# Designing a nanobody against Buchnera CyaY

The target was the iron-sulfur cluster assembly protein CyaY from Buchnera.

Target sequence: MKKKLNTKKENNNFYILVNDLFLKIEDNLNLYENEIDIDYEIQDYVMTITFSNKTLIIINKQEPLQQIWLATMQNGYHFDYKNNQWICNRSNKNFWEIFENACSIQSNKDLIFCKK

Starting nanobody, numbered sequentially along the chain: QVQLVESGGGSVQAGGSLRLSCAASGRTFSRLHMAWFRQAPGKERENVAVILSGDGTTYYAESVKGRFTISRDNAKNTVYLQMNSLKPEDTAVYYCAAKKAPLIGINDPEFYDYWGQGTQVTVSS

Co-folded model of the target and the binder:
């Protein structure tokens, strides 16, 4: 007999995936702390990254939509989790493609992130 | 609270020039980031140029770089788009837009708070 999906279990899984993403973002930013002048802070699943040129990146969860939202200097993006990845719902690009590019532009450095 | 009114659109031959103006009402013009967007038939609205409040830093879409110049006059509450070397591909409705800080989403229409009604630019070959 198949178990029915539990909405609370799905919400807990979403939080696990979001937490994992935020930890990986922190790890990558910390790898470059001696090469780029950035500051970041996290409060209630909202990460704000400030670059030396005063531009921002903001990342947050949207629990009712089960999405991650990313705002870069240039554009905003909405990501769904599918196929074990965070995928932009408009472009079908992976989160790391978009985030890595935005960080590189805003830091004026070629950044390569470890996505695992 | 802020109203934007575009003018200066029209028809011109390829290679020609036009200057668009956007008059803003309201006391906060100098604190607003200003932009021009355009929308061709059947296409999505796209950013053309941005001029920041404060130091007046400018950004341009690659397709118009070197041909278009955005500027602002805070005393007149007006932003301009000088369009040179016009091409048929520049044919669109041009919109003036404004946003408040912070400096995010400058190319994305969803991040802009105030919009004009648009002015038509037609470039014939």
């Amino acid at each position: 007999m198949k178990k029915k999906l539990n909405t609370k279990k799905e919400n807990n899984n979403f939080y696990i995936l979001v937490n994992d993403l935020f930890l990986k973002i922190e790890d990558n930013l910390n790898l470059y702390e001696n090469e780029i002048d950035i500051d970041y802070e996290i409060q209630d699943y909202v990460m704000t990254i400030t670059f030396s040129n005063k531009t921002l990146i903001i990342i947050n969860k949207q629990e009712p939509l089960q999405q991650i939202w990313l705002a870069t200097m240039q554009n905003g993006y909405h990501f769904d989790y599918k196929n074990n990845q965070w995928i932009c719902n408009r472009s079908n690009k992976n989160f790391w493609e978009i985030f890595e590019n935005a960080c590189s532009i805003q830091s004026n450095k070629d950044l390569i992130f470890c996505k695992k | 609270q802020v109203q934007l009114v575009e003018s200066g659109g029209g028809s011109v031959q390829a290679g020609g020039s036009l200057r668009l103006s956007c008059a803003a009402s309201g006391r906060t013009f100098s604190r607003l980031h200003m932009a021009w967007f355009r929308q061709a038939p059947g296409k999505e609205r796209e950013n053309v140029a941005v001029i920041l409040s404060g130091d007046g830093t400018t950004y341009y879409a690659e397709s118009v770089k070197g041909r278009f110049t955005i500027s602002r006059d805070n005393a007149k509450n007006t932003v301009y788009l000088q369009m040179n070397s016009l091409k048929p591909e520049d044919t669109a409705v041009y919109y003036c837009a404004a946003k408040k800080a912070p400096l995010i989403g400058i190319n994305d229409p969803e991040f802009y708070d105030y919009w004009g009604q648009g002015t038509q630019v037609t470039v014939s070959s």

All structures and binding effects here were computed, and none has been tested experimentally.

## Variant 1: L103N/F111T

L103N/F111T was computed to be strongly unfavorable against the starting design, the first baseline. In the binder's CDR3, L103 had rested against target T55, and F111 against target A71 and G76. With smaller, polar side chains at both positions, no reliable pose emerged, plausibly because nonpolar contact was lost.

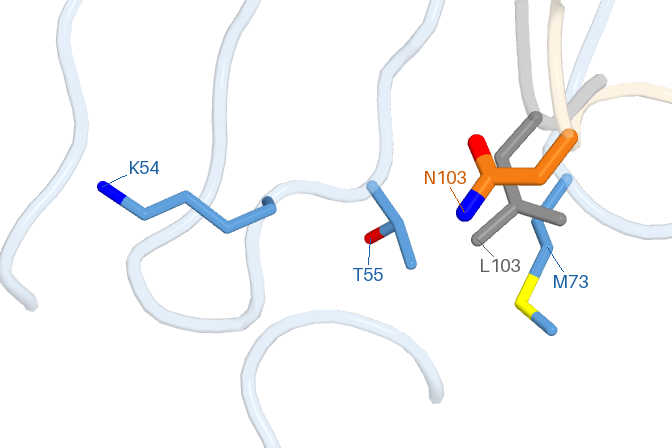
L103N overlaid on the earlier pose near target K54, T55 and M73, with the old side chain gray, the new one orange and target residues blue. Throughout, dashed lines are the polar contacts of just the one model drawn; only those that persist from model to model count as bonds in the text.

## Variant 2: H33N/N107L

With H33N/N107L, the modelled interaction got much weaker. Binder H33 in CDR1 had no lasting contact, whereas N107 lay against target Q74 and shared a backbone hydrogen bond with it. Leucine may suit that polar neighbor poorly, but the new pose was too uncertain to tell.

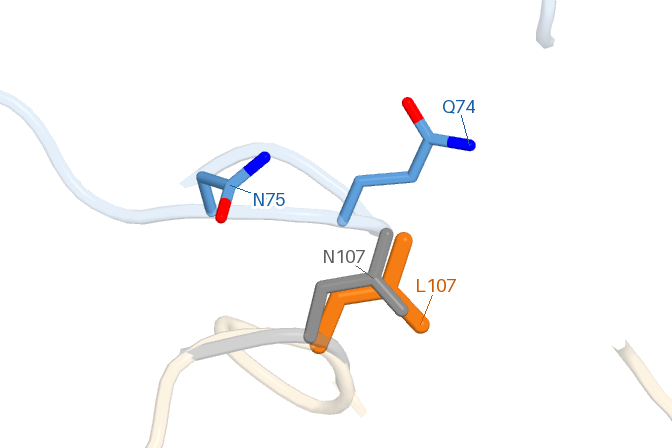
N107L overlaid on the earlier pose beside target Q74 and N75.

## Variant 3: I104V/E110D

I104V/E110D outperformed in silico and became the baseline. Binder I104 had touched target L56, A71 and T72; valine kept these contacts and added I58. A compact hydrophobic side chain seemed to suit this largely nonpolar patch. Binder position 110 made no steady contact in either form, though its contribution could not be separated out.

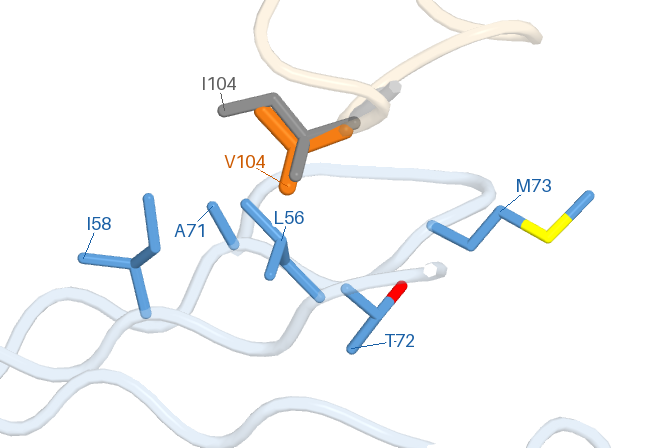
I104V among target L56, I58, A71, T72 and M73.

## Variant 4: S53Y/G54D/L103I

S53Y/G54D/L103I was computed to be favorable, and all three changes were carried forward. The binder's CDR2 positions 53 and 54 had no steady target contact before or after, and I103 met target T55 as leucine had. The new contact came from the unchanged binder P102, which settled against target L56, perhaps through a small adjustment of CDR3.

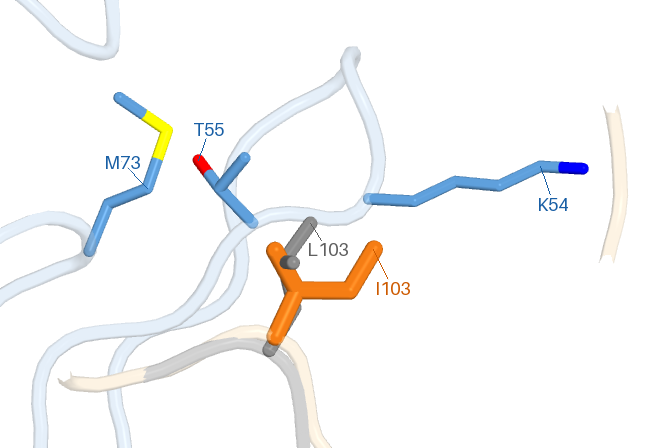
L103I near target K54, T55 and M73.

## Variant 5: A101V/V104I/D113Q

The modelled interaction got weaker with A101V/V104I/D113Q, so the baseline stayed. In this comparison, binder V104 touched target L56, while isoleucine touched I58 and A71 instead. Neither of the other CDR3 positions engaged the target consistently, and the contacts left the decline unexplained.

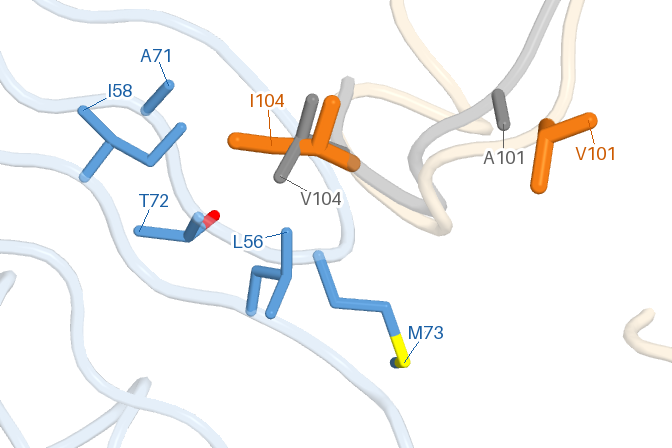
V104I and A101V with target L56, I58, A71, T72 and M73.

## Variant 6: T58A/P102R

T58A/P102R underperformed badly in silico. Binder T58 in CDR2 had no regular target partner, but P102 had leaned on target L56, and the variant found no dependable pose. Exchanging a rigid, nonpolar ring for a flexible, charged chain may have cost both that contact and the loop's shape.

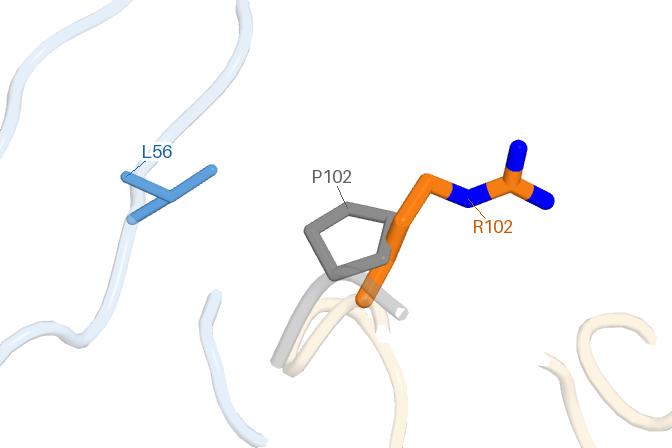
P102R overlaid on the earlier pose beside target L56.

## Variant 7: D55G/K99Q

D55G/K99Q was computed to be highly unfavorable. Neither binder position, 55 in CDR2 or 99 in CDR3, held a target contact before or after. Elsewhere, binder D108 lost a backbone hydrogen bond to target Q74. The removed charged side chains may have supported the binder's loops indirectly.

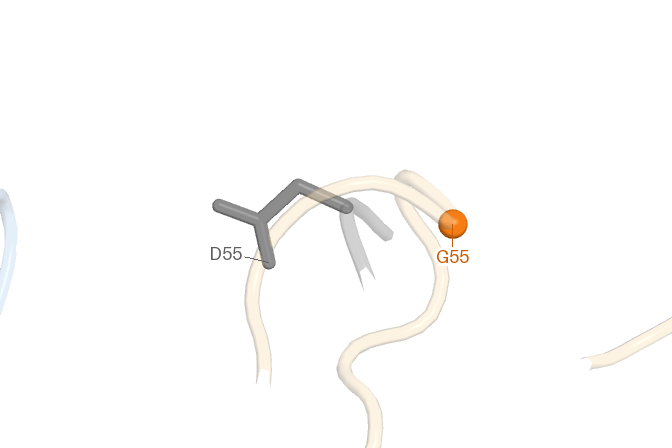
D55G, with no target residue close enough to be drawn.

## Variant 8: I103V/D108R

After I103V/D108R, the modelled interaction became far weaker. Binder I103 had contacted target T55, and D108 had hydrogen-bonded to the backbones of target Q74 and G76. No trustworthy pose remained. Arginine cannot accept hydrogen bonds as aspartate does, and it might also have been repelled by nearby target R90.

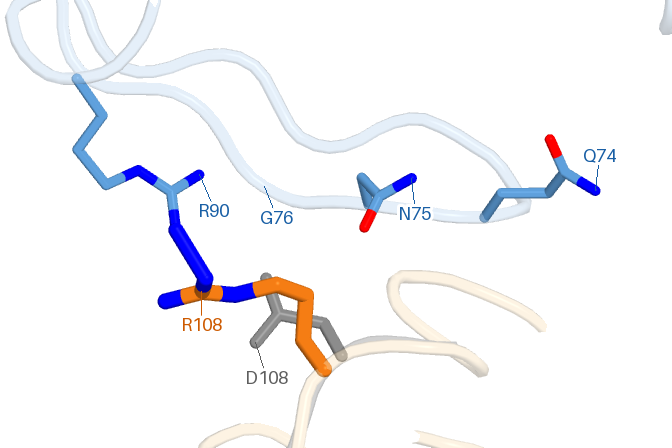
D108R near target Q74, N75, G76 and R90.

## Variant 9: R31S/A101D

R31S/A101D outperformed the baseline in silico and replaced it. Binder positions 31 in CDR1 and 101 in CDR3 formed no persistent target contacts in either design. Both changes made the binder more negative, but the contacts did not explain the gain. The backbone bond between binder D108 and target Q74 disappeared here too, so it was apparently dispensable.

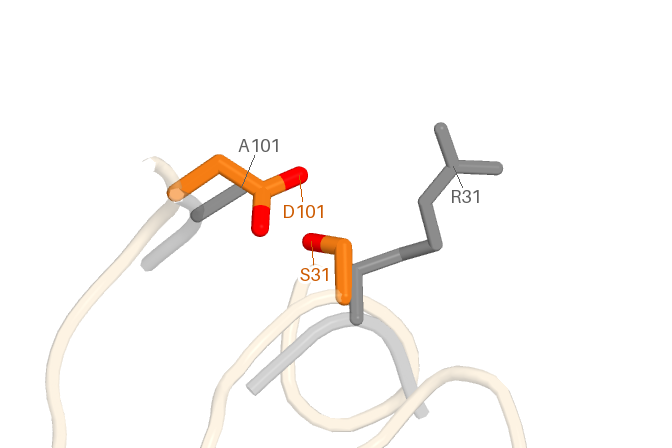
R31S and A101D, with no target residue near enough to be drawn.

## Variant 10: Y59R/P102G/G105L

Y59R/P102G/G105L fell far below the new baseline in silico. Binder Y59 in CDR2 had packed against target M73, and P102 against L56; their replacements only grazed the target. Binder L105 kept glycine's backbone bonds to target T72 and M73 and added contacts with A71 and N75. However, the pose shifted, and binder I106 and N107 lost their backbone bonds to target Q74, a likely cost.

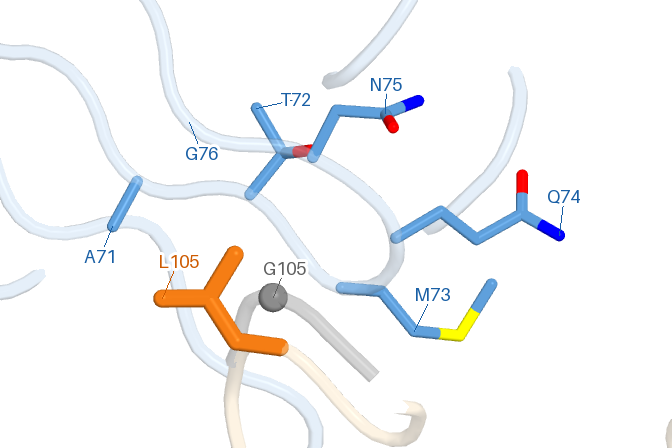
G105L beside target A71 and the T72–G76 stretch.

## Variant 11: G105L/F111L

G105L/F111L was computed to be very unfavorable. Binder L105 again reached target A71 and N75, while L111 lost the aromatic ring's contacts with A71 and G76. Binder I103 gained contacts along target K54–L56, but V104 let go of target T72 and D108 lost its bond to G76. The added contacts apparently could not replace the old ones.

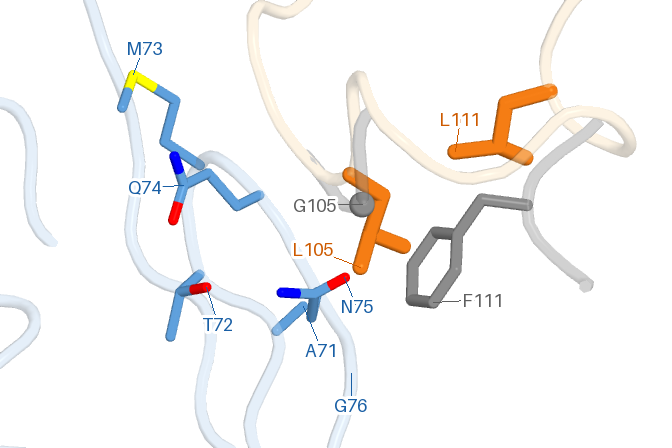
G105L and F111L near target A71 and T72–G76.

## Variant 12: V104R/G105L/D108E

The modelled interaction weakened sharply with V104R/G105L/D108E. Binder R104 retained target L56 and I58 but lost A71 and T72, while E108 kept the bond to G76 and touched N75. Binder I103 again gained contacts along target K54–L56, but I106 lost its bond to Q74. The unchanged binder F111 also left target A71 and G76, possibly displaced as L105 moved against A71.

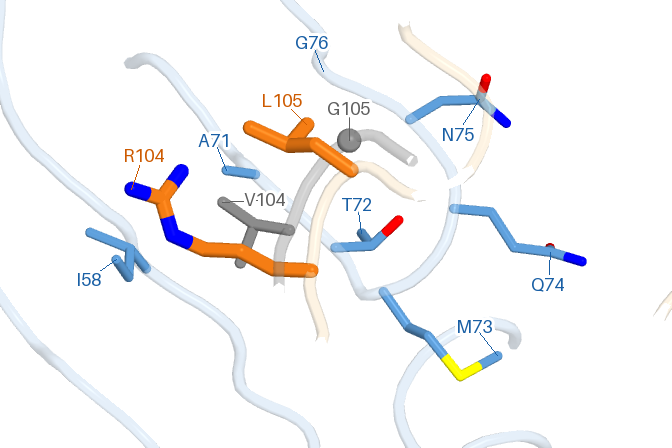
G105L and V104R with target I58, A71 and T72–G76.

## Variant 13: G105D/I106N/N107P

G105D/I106N/N107P underperformed by a wide margin in silico. These binder residues had formed the run of backbone hydrogen bonds to target T72, M73 and Q74, with I106 also packing against M73. No credible pose was found. Proline lacks a backbone NH and asparagine is a poor partner for methionine, so several causes were plausible.

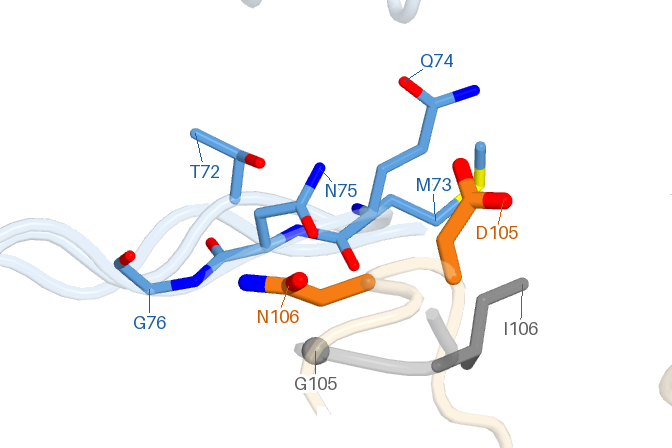
G105D and I106N overlaid on the earlier pose along target T72–G76.

## Variant 14: I103F/G105W/N107S

I103F/G105W/N107S was computed to be markedly unfavorable. In this baseline, binder I103 only brushed target L56 and M73, while G105 and N107 bonded to the target loop's backbone. The variant could not be placed with confidence. Tryptophan may have been too bulky where glycine allowed the two backbones to meet.

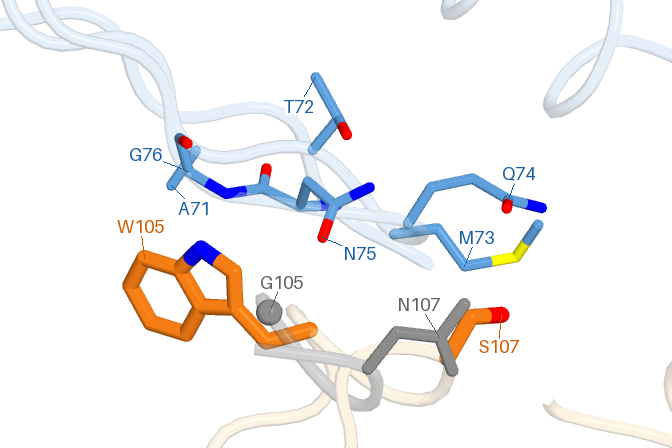
G105W and N107S near target A71 and T72–G76.

## Variant 15: P102N/N107D

P102N/N107D made the modelled interaction much weaker. Binder D107 preserved both the backbone bond and the packing with target Q74, whereas N102 kept only a marginal contact with target L56. This pointed toward the loss of proline, although the new charge at 107 could also have mattered.

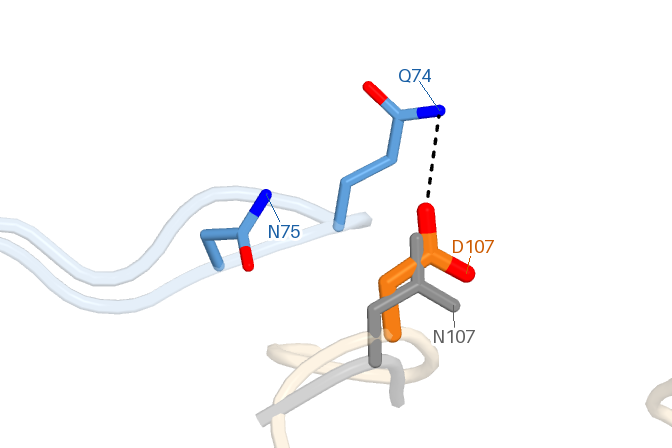
N107D beside target Q74 and N75.

## Variant 16: P102R/F111S

In silico, P102R/F111S underperformed severely. Binder R102 merely skimmed target L56 and I58, and S111 lost A71 and G76. Binder I103 gained contacts along target K54–L56, but V104 came away from L56, I58 and T72. The two nonpolar rings may have helped hold the valine between them in place.

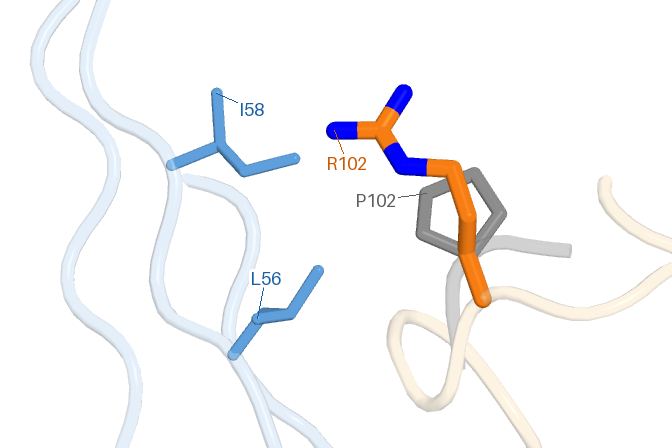
P102R near target L56 and I58.

## Variant 17: V104G/N107S

V104G/N107S was computed to be strongly unfavorable and gave no reliable pose. Glycine removed the binder side chain that had spanned target L56, I58, A71 and T72, while serine shortened the one lying against Q74. Losing packing in both places probably left the loop poorly anchored.

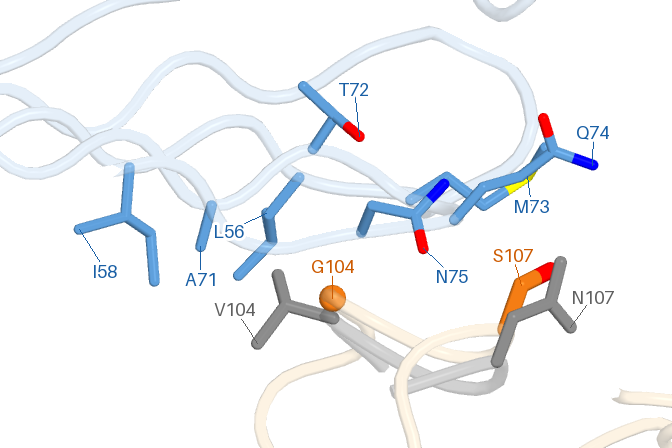
V104G and N107S with target L56, I58 and A71–N75.

## Variant 18: I103L/V104I

I103L/V104I left the modelled interaction essentially unchanged, and the baseline was kept. Binder L103 packed against target M73, which isoleucine had only brushed, and I104 met the same four target residues as valine. These branched hydrophobic pairs appeared interchangeable here, cautioning against crediting the earlier gains to I104V or L103I alone.

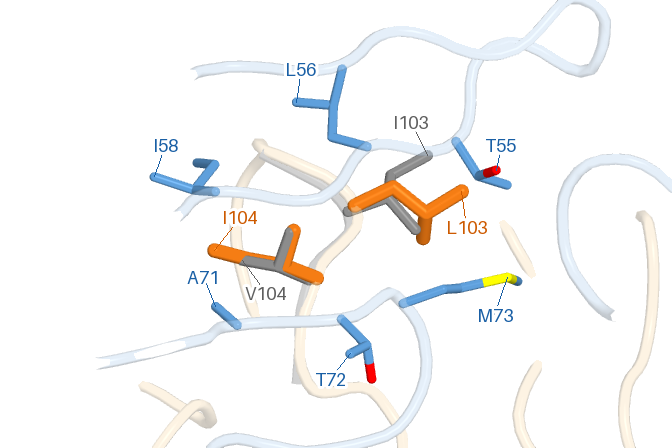
V104I and I103L among target T55, L56, I58 and A71–M73.

## The final design

Variant 9 was the best overall and far outperformed the starting design in silico, with a confidently modelled interface. It carried R31S/S53Y/G54D/A101D/L103I/I104V/E110D.

Final sequence: QVQLVESGGGSVQAGGSLRLSCAASGRTFSSLHMAWFRQAPGKERENVAVILYDDGTTYYAESVKGRFTISRDNAKNTVYLQMNSLKPEDTAVYYCAAKKDPIVGINDPDFYDYWGQGTQVTVSS

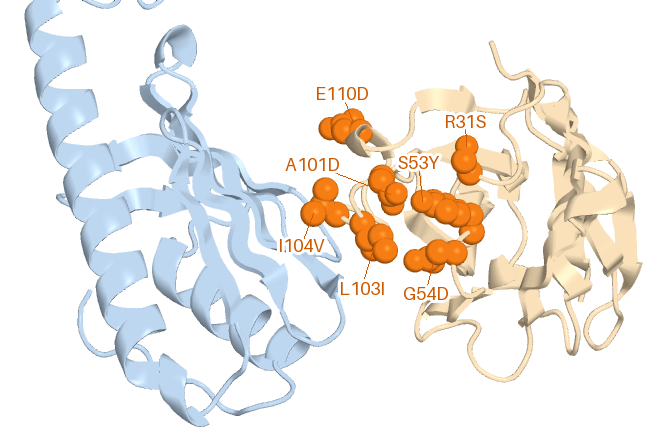
The whole final complex, with the target pale blue, the binder pale orange and side chains that differ from the start as orange spheres.

## What the predictions favored against CyaY

The predictions favored a CDR3 whose backbone paired with the target's T72–Q74 loop through binder positions 105–107. That arrangement went with glycine at 105, a hydrophobic I106 against target M73, and N107 against Q74. Next to it, an acidic side chain at binder 108 suited the backbone of target G76.

Nonpolar packing supplied the rest: valine or isoleucine at binder 104 against target L56, I58, A71 and T72; P102 against L56; F111 against A71 and G76; and Y59 against M73. Binder 103 accepted leucine or isoleucine.

The models argued against bulk at binder 105, arginine at 108, arginine or glycine at 104, and replacing P102 or F111. Because changes always came in groups, these preferences remained inferences. Positions without steady target contacts also affected the predictions in both directions, so they could not be assumed free to change.